The target, a DUF4873 domain-containing protein from Streptomycetaceae: MGTSSYEGPAMVLAGGLEIRVHAELTAETPRHGQTGWRGTLQAEEAGEDFESMHESHSGRLRLYDGREGAFTVTRAVQGFGRTTLRITGSGSIPF

The starting binder, an antibody Fv: VH: EVQLVQSGAEVKKPGASVKVSCKASGYTFTIYNMYWVRQAPGQGLEWIGEIDPEEGETNFNEKFKSRATLTVDTSTSTAYLELSSLRSEDTAVYYCARQGYYRYWGQGTLVTVSS VL: DIQMTQSPSSLSASVGDRVTITCKASQNIKKSLAWFQQKPGKAPKGLIRSASTLESGVPSRFSGSGSGTDFTLTISSLQPEDFATYYCQQLYYLPYTFGQGTKVEIK

Co-folded model of the target and the binder:
């Protein structure tokens, strides 16, 4: 069984806001423990809503087909007019 | 609330080294890079470098790369700037600042280099 | 390195004046530009991020505009607490360079 993944448009749901992002997600199956998920969310730096979410450090991610997952931010990187958040799923895999 | 609290003023002789600390509170220390910036008396702001507090990776302004060392202690949420081979032109206020969309600055640390 | 050139280097103005400060980048930095205010003996304070977004708690008389290489900070009606030095900083390419500053003095 290979690694499940998602790459494409998604919506971040945080503090009543809906923020359009590009998501690259991977399901993880550690040697021991529960299956999890992680990935990156990327948005234009000038995107005001994503900039506001930058400080929340958590939210929900809605995929293009409506499936949702909760996440926490583990890293925030800025550069080249973009912000990239590294995230870890905090619940069920939505993909 | 986010706070960055720096160590006290230093007086050094040319050729010595100085180590300035910056203790962070009010956020998860490892999420954001920490910047260091300096300002000589009557002069503008000069970006020294940054450190990724999780991975330890650094980027420097080339002007400082040979003499500056950036480190962190994640157990105390503290960043450090060490500057060696001090010269009189290194006399400045040194600031730490957290990267992110909301920029937070330490109060500054005056380092005076005089013979 | 990206050079950030501010104009003017200093200016004198009266309370109530409209003040305009410009910042020019030597390369296209999109909207990755911040503005800071600094008073003597104090750390810089963030005003504007991403060229035009006011930071929390910054009075609405401050505004920023521009993209690419040409950027403007405007104070629509100068107040006594606005006499300070203003800096721009680009945040697109390492190293994240500052402009040389613009000192706003009371006339």
């Amino acid at each position: 069984m290979g690694t499940s993944s998602y790459e494409g448009p998604a919506m971040v749901l945080a503090g009543g806001l809906e923020i359009r992002v590009h998501a690259e997600l991977t399901a993880e199956t550690p040697r021991h423990g529960q299956t999890g998920w992680r990935g990156t969310l990327q948005a234009e730096e000038a995107g005001e809503d994503f900039e506001s979410m930058h400080e929340s450090h958590s939210g929900r991610l809605r995929l293009y087909d409506g499936r949702e997952g909760a996440f926490t931010v583990t890293r925030a990187v800025q550069g080249f007019g973009r912000t990239t958040l590294r995230i870890t799923g905090s619940g069920s895999i939505p993909f | 609330e986010v706070q960055l609290v720096q160590s006290g003023a230093e007086v050094k002789k040319p050729g010595a080294s100085v180590k300035v600390s910056c203790k962070a509170s009010g956020y998860t220390f490892t999420i954001y890079n920490m910047y260091w910036v300096r300002q000589a008396p009557g002069q503008g702001l000069e970006w020294i470098g940054e450190i990724d507090p999780e991975e330890g990776e650094t980027n420097f302004n080339e002007k400082f790369k040979s003499r500056a060392t950036l480190t962190v202690d994640t157990s105390t949420s503290t960043a450090y700037l060490e500057l060696s081979s001090l010269r009189s032109e290194d006399t400045a206020v040194y600031y730490c600042a957290r990267q992110g969309y909301y920029r937070y600055w330490g109060q500054g640390t005056l380092v005076t280099v005089s013979s | 390195d990206i050079q950030m050139t501010q104009s003017p280097s200093s200016l004198s103005a009266s309370v109530g004046d409209r003040v305009t400060i410009t910042c020019k980048a030597s390369q296209n930095i999109k909207k990755s530009l911040a503005w800071f205010q600094q008073k003597p003996g104090k750390a810089p304070k963030g005003l504007i991020r991403s060229a035009s977004t006011l930071e929390s708690g910054v009075p609405s008389r401050f505004s920023g505009s521009g993209s690419g290489t040409d950027f403007t900070l405007t104070i629509s009606s100068l107040q006594p607490e606005d006499f300070a030095t203003y800096y721009c900083q680009q945040l697109y390419y390492l190293p994240y360079t500052f402009g040389q500053g613009t000192k706003v003095e009371i006339k």

Heavy-chain residues carry the prefix H:, light-chain residues carry L:, and residues without a prefix belong to the target. Numbering runs sequentially along each chain and follows no antibody scheme. All structures and binding outcomes here were predicted from modeled complexes, and none was measured.

The site took in a strand running from Val73 to Gly79, the following loop at Phe80 and Gly81, and an acidic, partly helical stretch around Glu51. At the start, H:Ile31 lay against His57, Thr74 and Arg75, while H:Asn33 hydrogen-bonded to Arg75 and H:Asp52 formed a salt bridge with it. H:Tyr32 rested on His54, His57 and Ala76. Along the acidic stretch, H:Tyr101 and L:Arg49 met Glu51, and H:Arg98 and H:Tyr102 met Glu55. L:Tyr92 and L:Tyr93 covered Phe80. Each step was compared with the working design, the best ranked up to that point.

## Step 1: H:Tyr101 to lysine

H:p.Tyr101Lys ranked far worse and was dropped. The tyrosine, in CDR-H3, had lain against Glu51, and with lysine the complex could not be modeled reliably. A positive charge might seem suited to an acidic neighbor, but the result suggested that a flexible charged chain was a poor substitute for the broad ring.

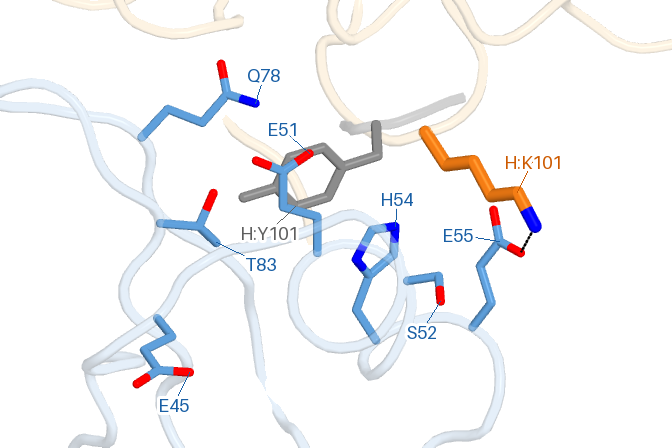
H:p.Tyr101Lys near Glu51, His54 and Glu55, with the old side chain in gray, the new one in orange and target residues in blue. Throughout, dashed lines are the polar contacts of just the one model drawn; the text follows the consensus of the predictions, so the two can differ.

## Step 2: H:Gly100 to leucine

With H:p.Gly100Leu, predicted affinity was higher, and the variant became the working design. This CDR-H3 glycine had only grazed His54 and Gln78, whereas leucine settled against Ala76, Val77 and Gln78 on the strand. H:Tyr32 and H:Tyr102 both lost contact with Glu55. Burying a nonpolar side chain where there had been none probably outweighed those losses.

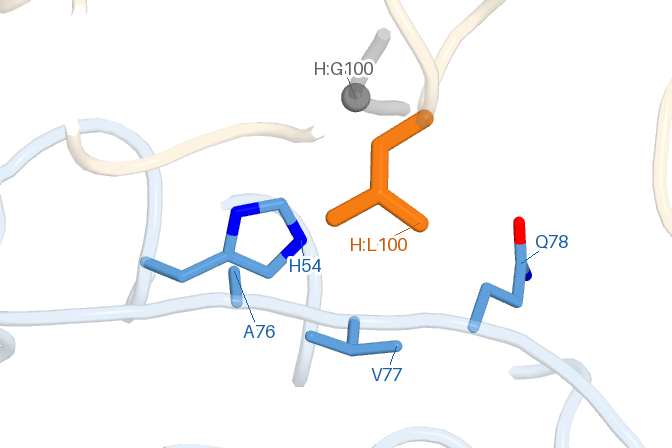
H:p.Gly100Leu beside His54, Ala76, Val77 and Gln78.

## Step 3: H:Tyr101 to phenylalanine

H:p.Tyr101Phe brought a predicted loss and was not kept. In the working design, the tyrosine only brushed Phe50 and His54. Phenylalanine, which lacks the hydroxyl, sat more fully against Glu51 and His54, and a salt bridge appeared between H:Glu55 and Arg86. These added contacts did not explain the lower rank.

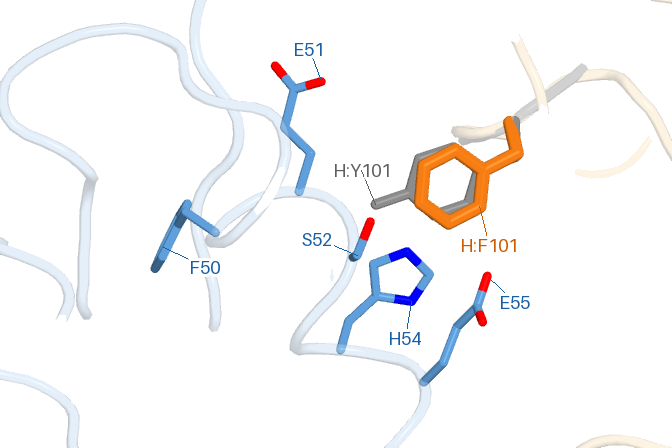
H:p.Tyr101Phe with Phe50, Glu51, His54 and Glu55.

## Step 4: H:Tyr102 to aspartate

Predicted affinity was lower with H:p.Tyr102Asp, so the tyrosine stayed. Neither side chain held a consistent contact with the target from this CDR-H3 position, leaving no broken interaction to blame. One possibility was that a negative charge was unwelcome near the target's acidic stretch.

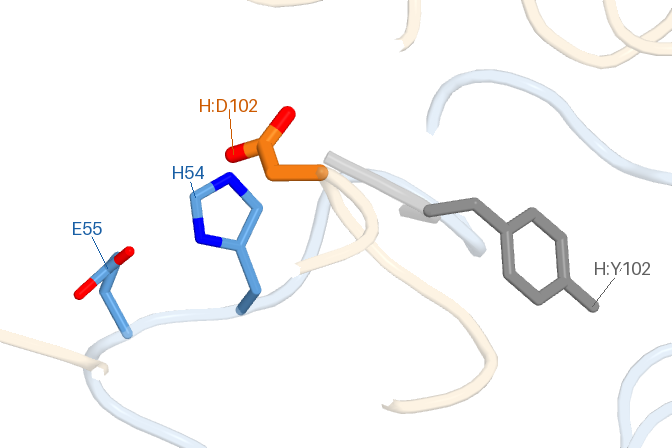
H:p.Tyr102Asp near His54 and Glu55, with the old binder overlaid on the new pose.

## Step 5: L:Tyr96 to arginine

L:p.Tyr96Arg ranked better and joined H:Leu100 in the working design. The CDR-L3 tyrosine had made only glancing contact with Gln78 and Gly79, but arginine hydrogen-bonded to the backbone of Gln78. Elsewhere, L:Lys31 came to rest on Ala46. Arginine's long reach and hydrogen-bond donors suit an exposed backbone carbonyl, which may account for the predicted gain.

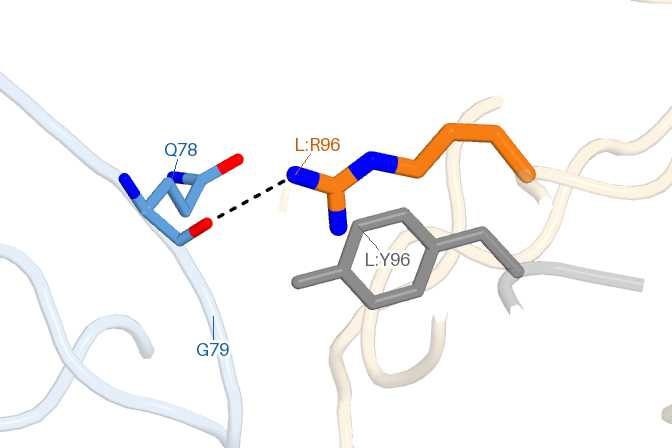
L:p.Tyr96Arg next to Gln78 and Gly79.

## Step 6: H:Tyr101 to phenylalanine, alongside L:Arg96

On the updated working design, H:p.Tyr101Phe left predicted affinity about the same and was not adopted. Here the tyrosine lay against Glu51 and hydrogen-bonded to its backbone. Phenylalanine gave up that bond but contacted both Glu51 and His54. L:Ser50 gained a hydrogen bond to the Glu45 backbone, while L:Glu55 came close to the similarly charged Glu51. These effects may have canceled out. Taken with step 3, this suggested that the hydroxyl's value depended on the surrounding design.

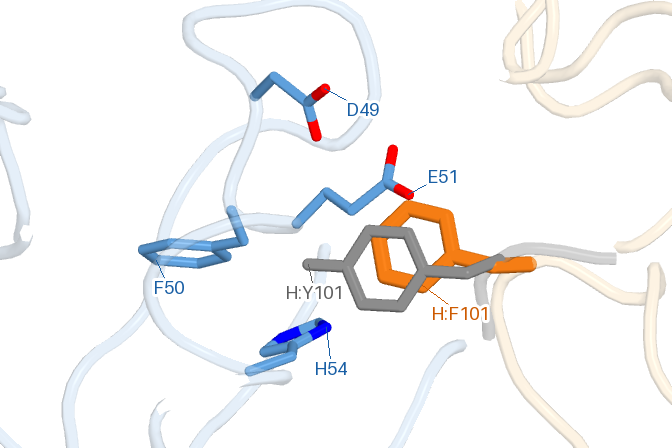
H:p.Tyr101Phe among Asp49, Phe50, Glu51 and His54.

## Step 7: H:Ile31 to tyrosine

A large predicted loss followed H:p.Ile31Tyr, which was discarded. This CDR-H1 isoleucine had nestled against His57 and the strand from Val73 to Ala76, with its backbone hydrogen-bonded to Arg75 and to the Ala76 backbone. The tyrosine variant yielded no dependable model of the complex. A longer, rigid ring probably could not fit while the main chain stayed close enough to make those bonds.

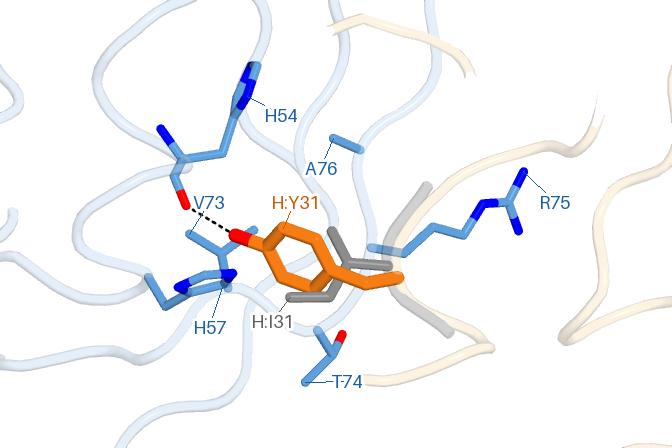
H:p.Ile31Tyr with His57 and the strand from Val73 to Ala76.

## Step 8: L:Ser32 to methionine

L:p.Ser32Met ranked much worse, and the working design stood. The small CDR-L1 serine had hydrogen-bonded to Glu45. Methionine is longer and has no comparable donor, and its binding arrangement remained uncertain. Either the missing hydroxyl or the added bulk could have been responsible.

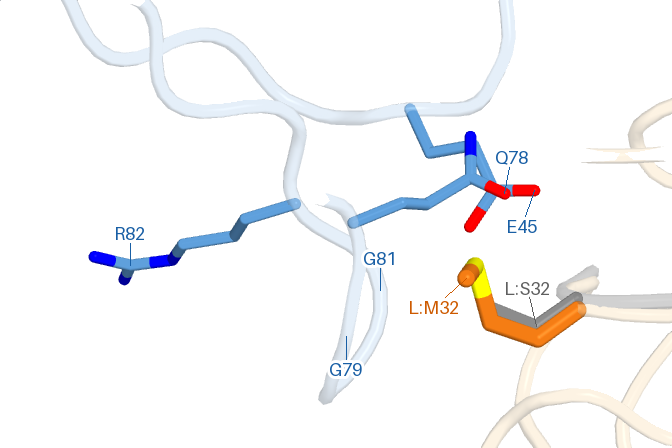
L:p.Ser32Met near Glu45, Gln78 and Gly81, with the variant overlaid on the earlier design's pose.

## Step 9: L:Ser32 to arginine

Predicted affinity was far lower with L:p.Ser32Arg, and serine was retained. Arginine could in principle have replaced the hydrogen bond to Glu45 with a salt bridge, yet no trustworthy placement emerged. Since a nonpolar and a charged long side chain both fared badly, limited room was the simplest inference.

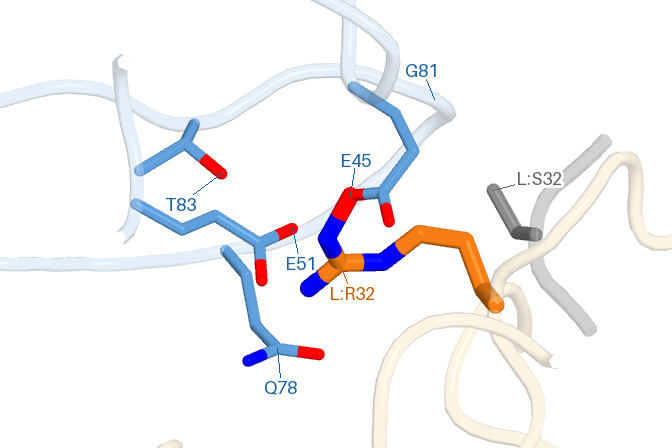
L:p.Ser32Arg near Glu45, Glu51, Gln78 and Gly81.

## Step 10: L:Arg49 to aspartate

The charge reversal L:p.Arg49Asp gave a predicted loss and was set aside. From the framework, arginine had formed salt bridges with Asp49 and Glu51. Aspartate instead put a negative charge close to Glu51. The hydrogen bond from L:Ser32 to Glu45 and the contact of L:Tyr93 with Phe80 also disappeared. Trading attraction for repulsion appeared to loosen the light chain's hold more widely.

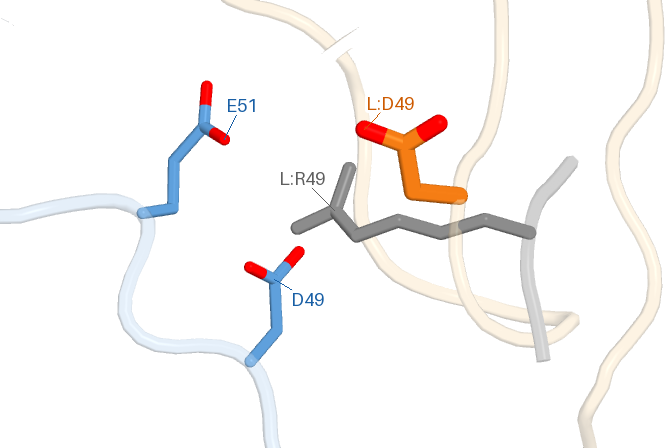
L:p.Arg49Asp facing the target's Asp49 and Glu51.

## Step 11: H:Thr28 to isoleucine

H:p.Thr28Ile produced a predicted gain and was carried forward with H:Leu100 and L:Arg96. The CDR-H1 threonine had no lasting contact with the target, and isoleucine just reached His57. A little more nonpolar surface at the rim may have helped, although so light a touch explained the result only weakly.

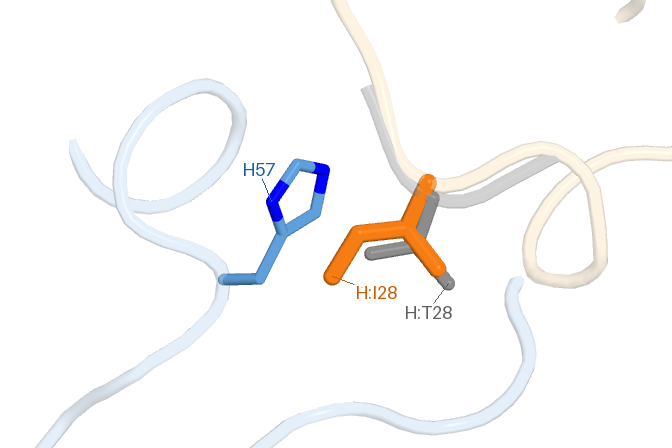
H:p.Thr28Ile near His57.

## Step 12: H:Asp52 to tryptophan

H:p.Asp52Trp ranked far worse and was rejected. The CDR-H2 aspartate had both touched Arg75 and formed a salt bridge with it. Tryptophan kept the touch without the charge pairing, and the binder shifted on the target. H:Ile31 and H:Asn33 lost their hydrogen bonds to Arg75, and H:Glu54 lost contact with it. New contacts from H:Tyr32 and H:Leu100 to His54 apparently could not make up for the disrupted network around the arginine.

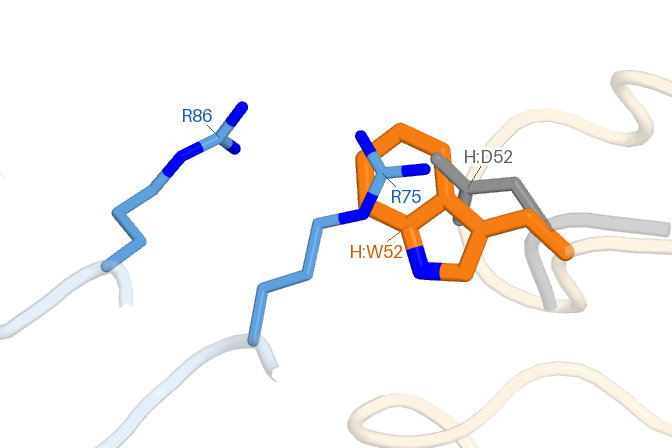
H:p.Asp52Trp with Arg75 and Arg86.

## Step 13: H:Asn33 to aspartate

With H:p.Asn33Asp, predicted affinity was lower, so asparagine remained in CDR-H1. Its hydrogen bond to Arg75 became a salt bridge, H:Arg98 paired with Glu55, and H:Tyr32 bonded to the His54 backbone. However, H:Tyr32 left His57 and L:Lys31 left Ala46. The contacts gave no clear verdict. With H:Asp52 already paired to Arg75, another acid may have added little while costing more to strip of water.

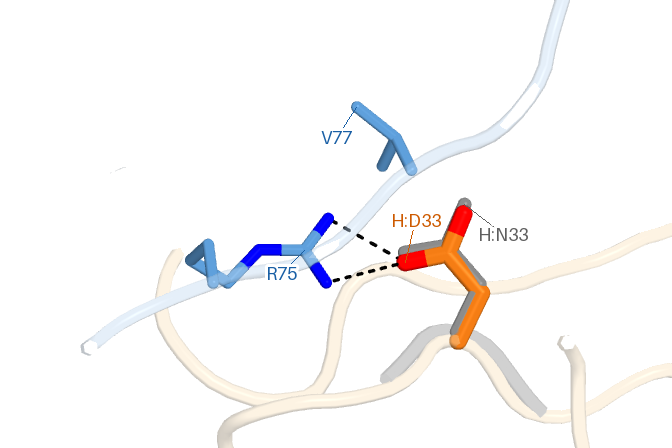
H:p.Asn33Asp beside Arg75 and Val77.

## Step 14: H:Tyr102 to glycine

H:p.Tyr102Gly ranked about level with the working design and did not replace it. The tyrosine had only skimmed Gln78, and glycine made no persistent contact. H:Leu100 exchanged Ala76 for His54, H:Tyr32 bonded to the His54 backbone, H:Arg98 paired with Glu55, and L:Lys31 lost Ala46. The ring seemed dispensable, hinting that the predicted loss in step 4 came from introducing aspartate more than from removing tyrosine.

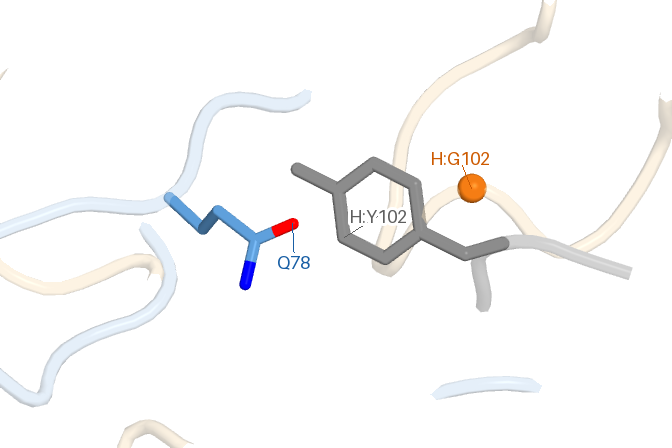
H:p.Tyr102Gly near Gln78.

## Step 15: H:Tyr101 to threonine

A predicted loss came with H:p.Tyr101Thr, and the change was dropped. Tyrosine had lightly touched Asp49, Phe50, Glu51 and His54, whereas the shorter threonine brushed only His54 and Glu55. H:Leu100 gained contact with His54 and H:Arg103 paired with Glu55, but H:Tyr32, H:Asp52 and L:Lys31 lost close contact with His57, Arg75 and Ala46, respectively. Across the variants at this position, an aromatic ring seemed to fit best, with tyrosine never outranked.

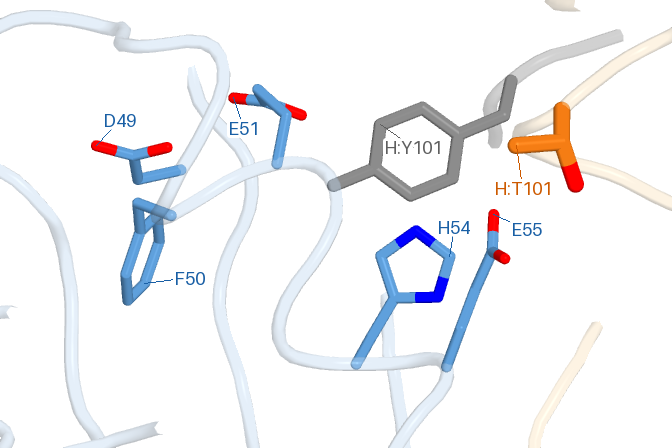
H:p.Tyr101Thr with Asp49, Phe50, Glu51, His54 and Glu55.

## Step 16: H:Asp52 to tyrosine

H:p.Asp52Tyr ranked worse, leaving the working design unchanged. Like tryptophan, tyrosine lay against Arg75 but could not form the salt bridge. The hydrogen bonds from H:Ile31 and H:Asn33 to Arg75 again vanished, and H:Tyr32 came away from His57. Aromatic rings can pair well with arginine, but here a compact acid seemed to hold it better for its other partners.

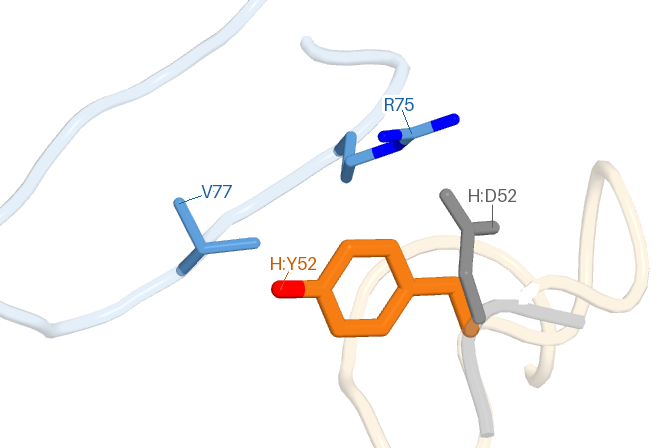
H:p.Asp52Tyr beside Arg75 and Val77.

## The final design

The best design overall combined H:p.Thr28Ile/p.Gly100Leu with L:p.Tyr96Arg. It ranked far better than the start in predicted affinity, although its modeled interface carried only moderate confidence.

Its sequence: VH: EVQLVQSGAEVKKPGASVKVSCKASGYIFTIYNMYWVRQAPGQGLEWIGEIDPEEGETNFNEKFKSRATLTVDTSTSTAYLELSSLRSEDTAVYYCARQLYYRYWGQGTLVTVSS VL: DIQMTQSPSSLSASVGDRVTITCKASQNIKKSLAWFQQKPGKAPKGLIRSASTLESGVPSRFSGSGSGTDFTLTISSLQPEDFATYYCQQLYYLPRTFGQGTKVEIK

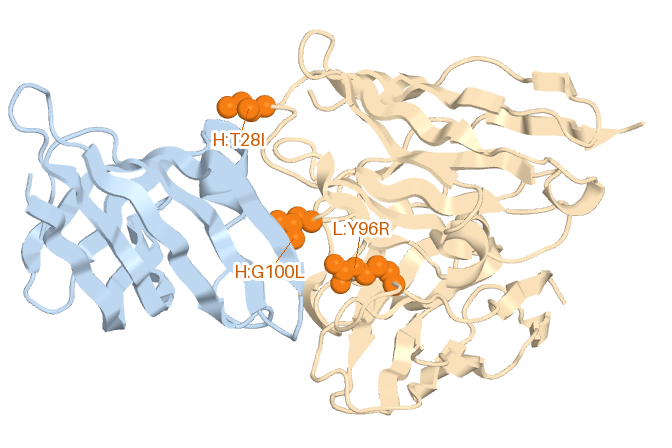
The whole final complex, with the target in pale blue, the binder in pale orange and side chains that differ from the start as orange spheres.

## What the target wants from a binder

The predictions favored a close fit along the target's strand. That meant a compact, branched isoleucine at H:31 with its backbone bonds intact, a nonpolar leucine at H:100 over Ala76 and Gln78, and an arginine at L:96 reaching the Gln78 backbone. Arg75 was best served by an acid at H:52 and a neutral amide at H:33.

On the acidic side, they favored a positive charge at L:49 for Asp49 and Glu51, a small hydrogen-bonding residue at L:32 for Glu45, and an aromatic ring at H:101. Isoleucine at H:28 was preferred near His57. In the final model, H:Tyr32 covered His57 and Ala76, L:Tyr92 and L:Tyr93 covered Phe80, H:Glu54 paired with Arg86 and H:Arg103 with Glu51, though none of these binder positions was varied.

The predictions disfavored added bulk at H:31, H:52 and L:32, lysine or threonine at H:101, and aspartate at H:33, H:102 or L:49. Every predicted gain came from a position that had made little or no contact, so the modeling favored filling those openings while preserving the established contacts.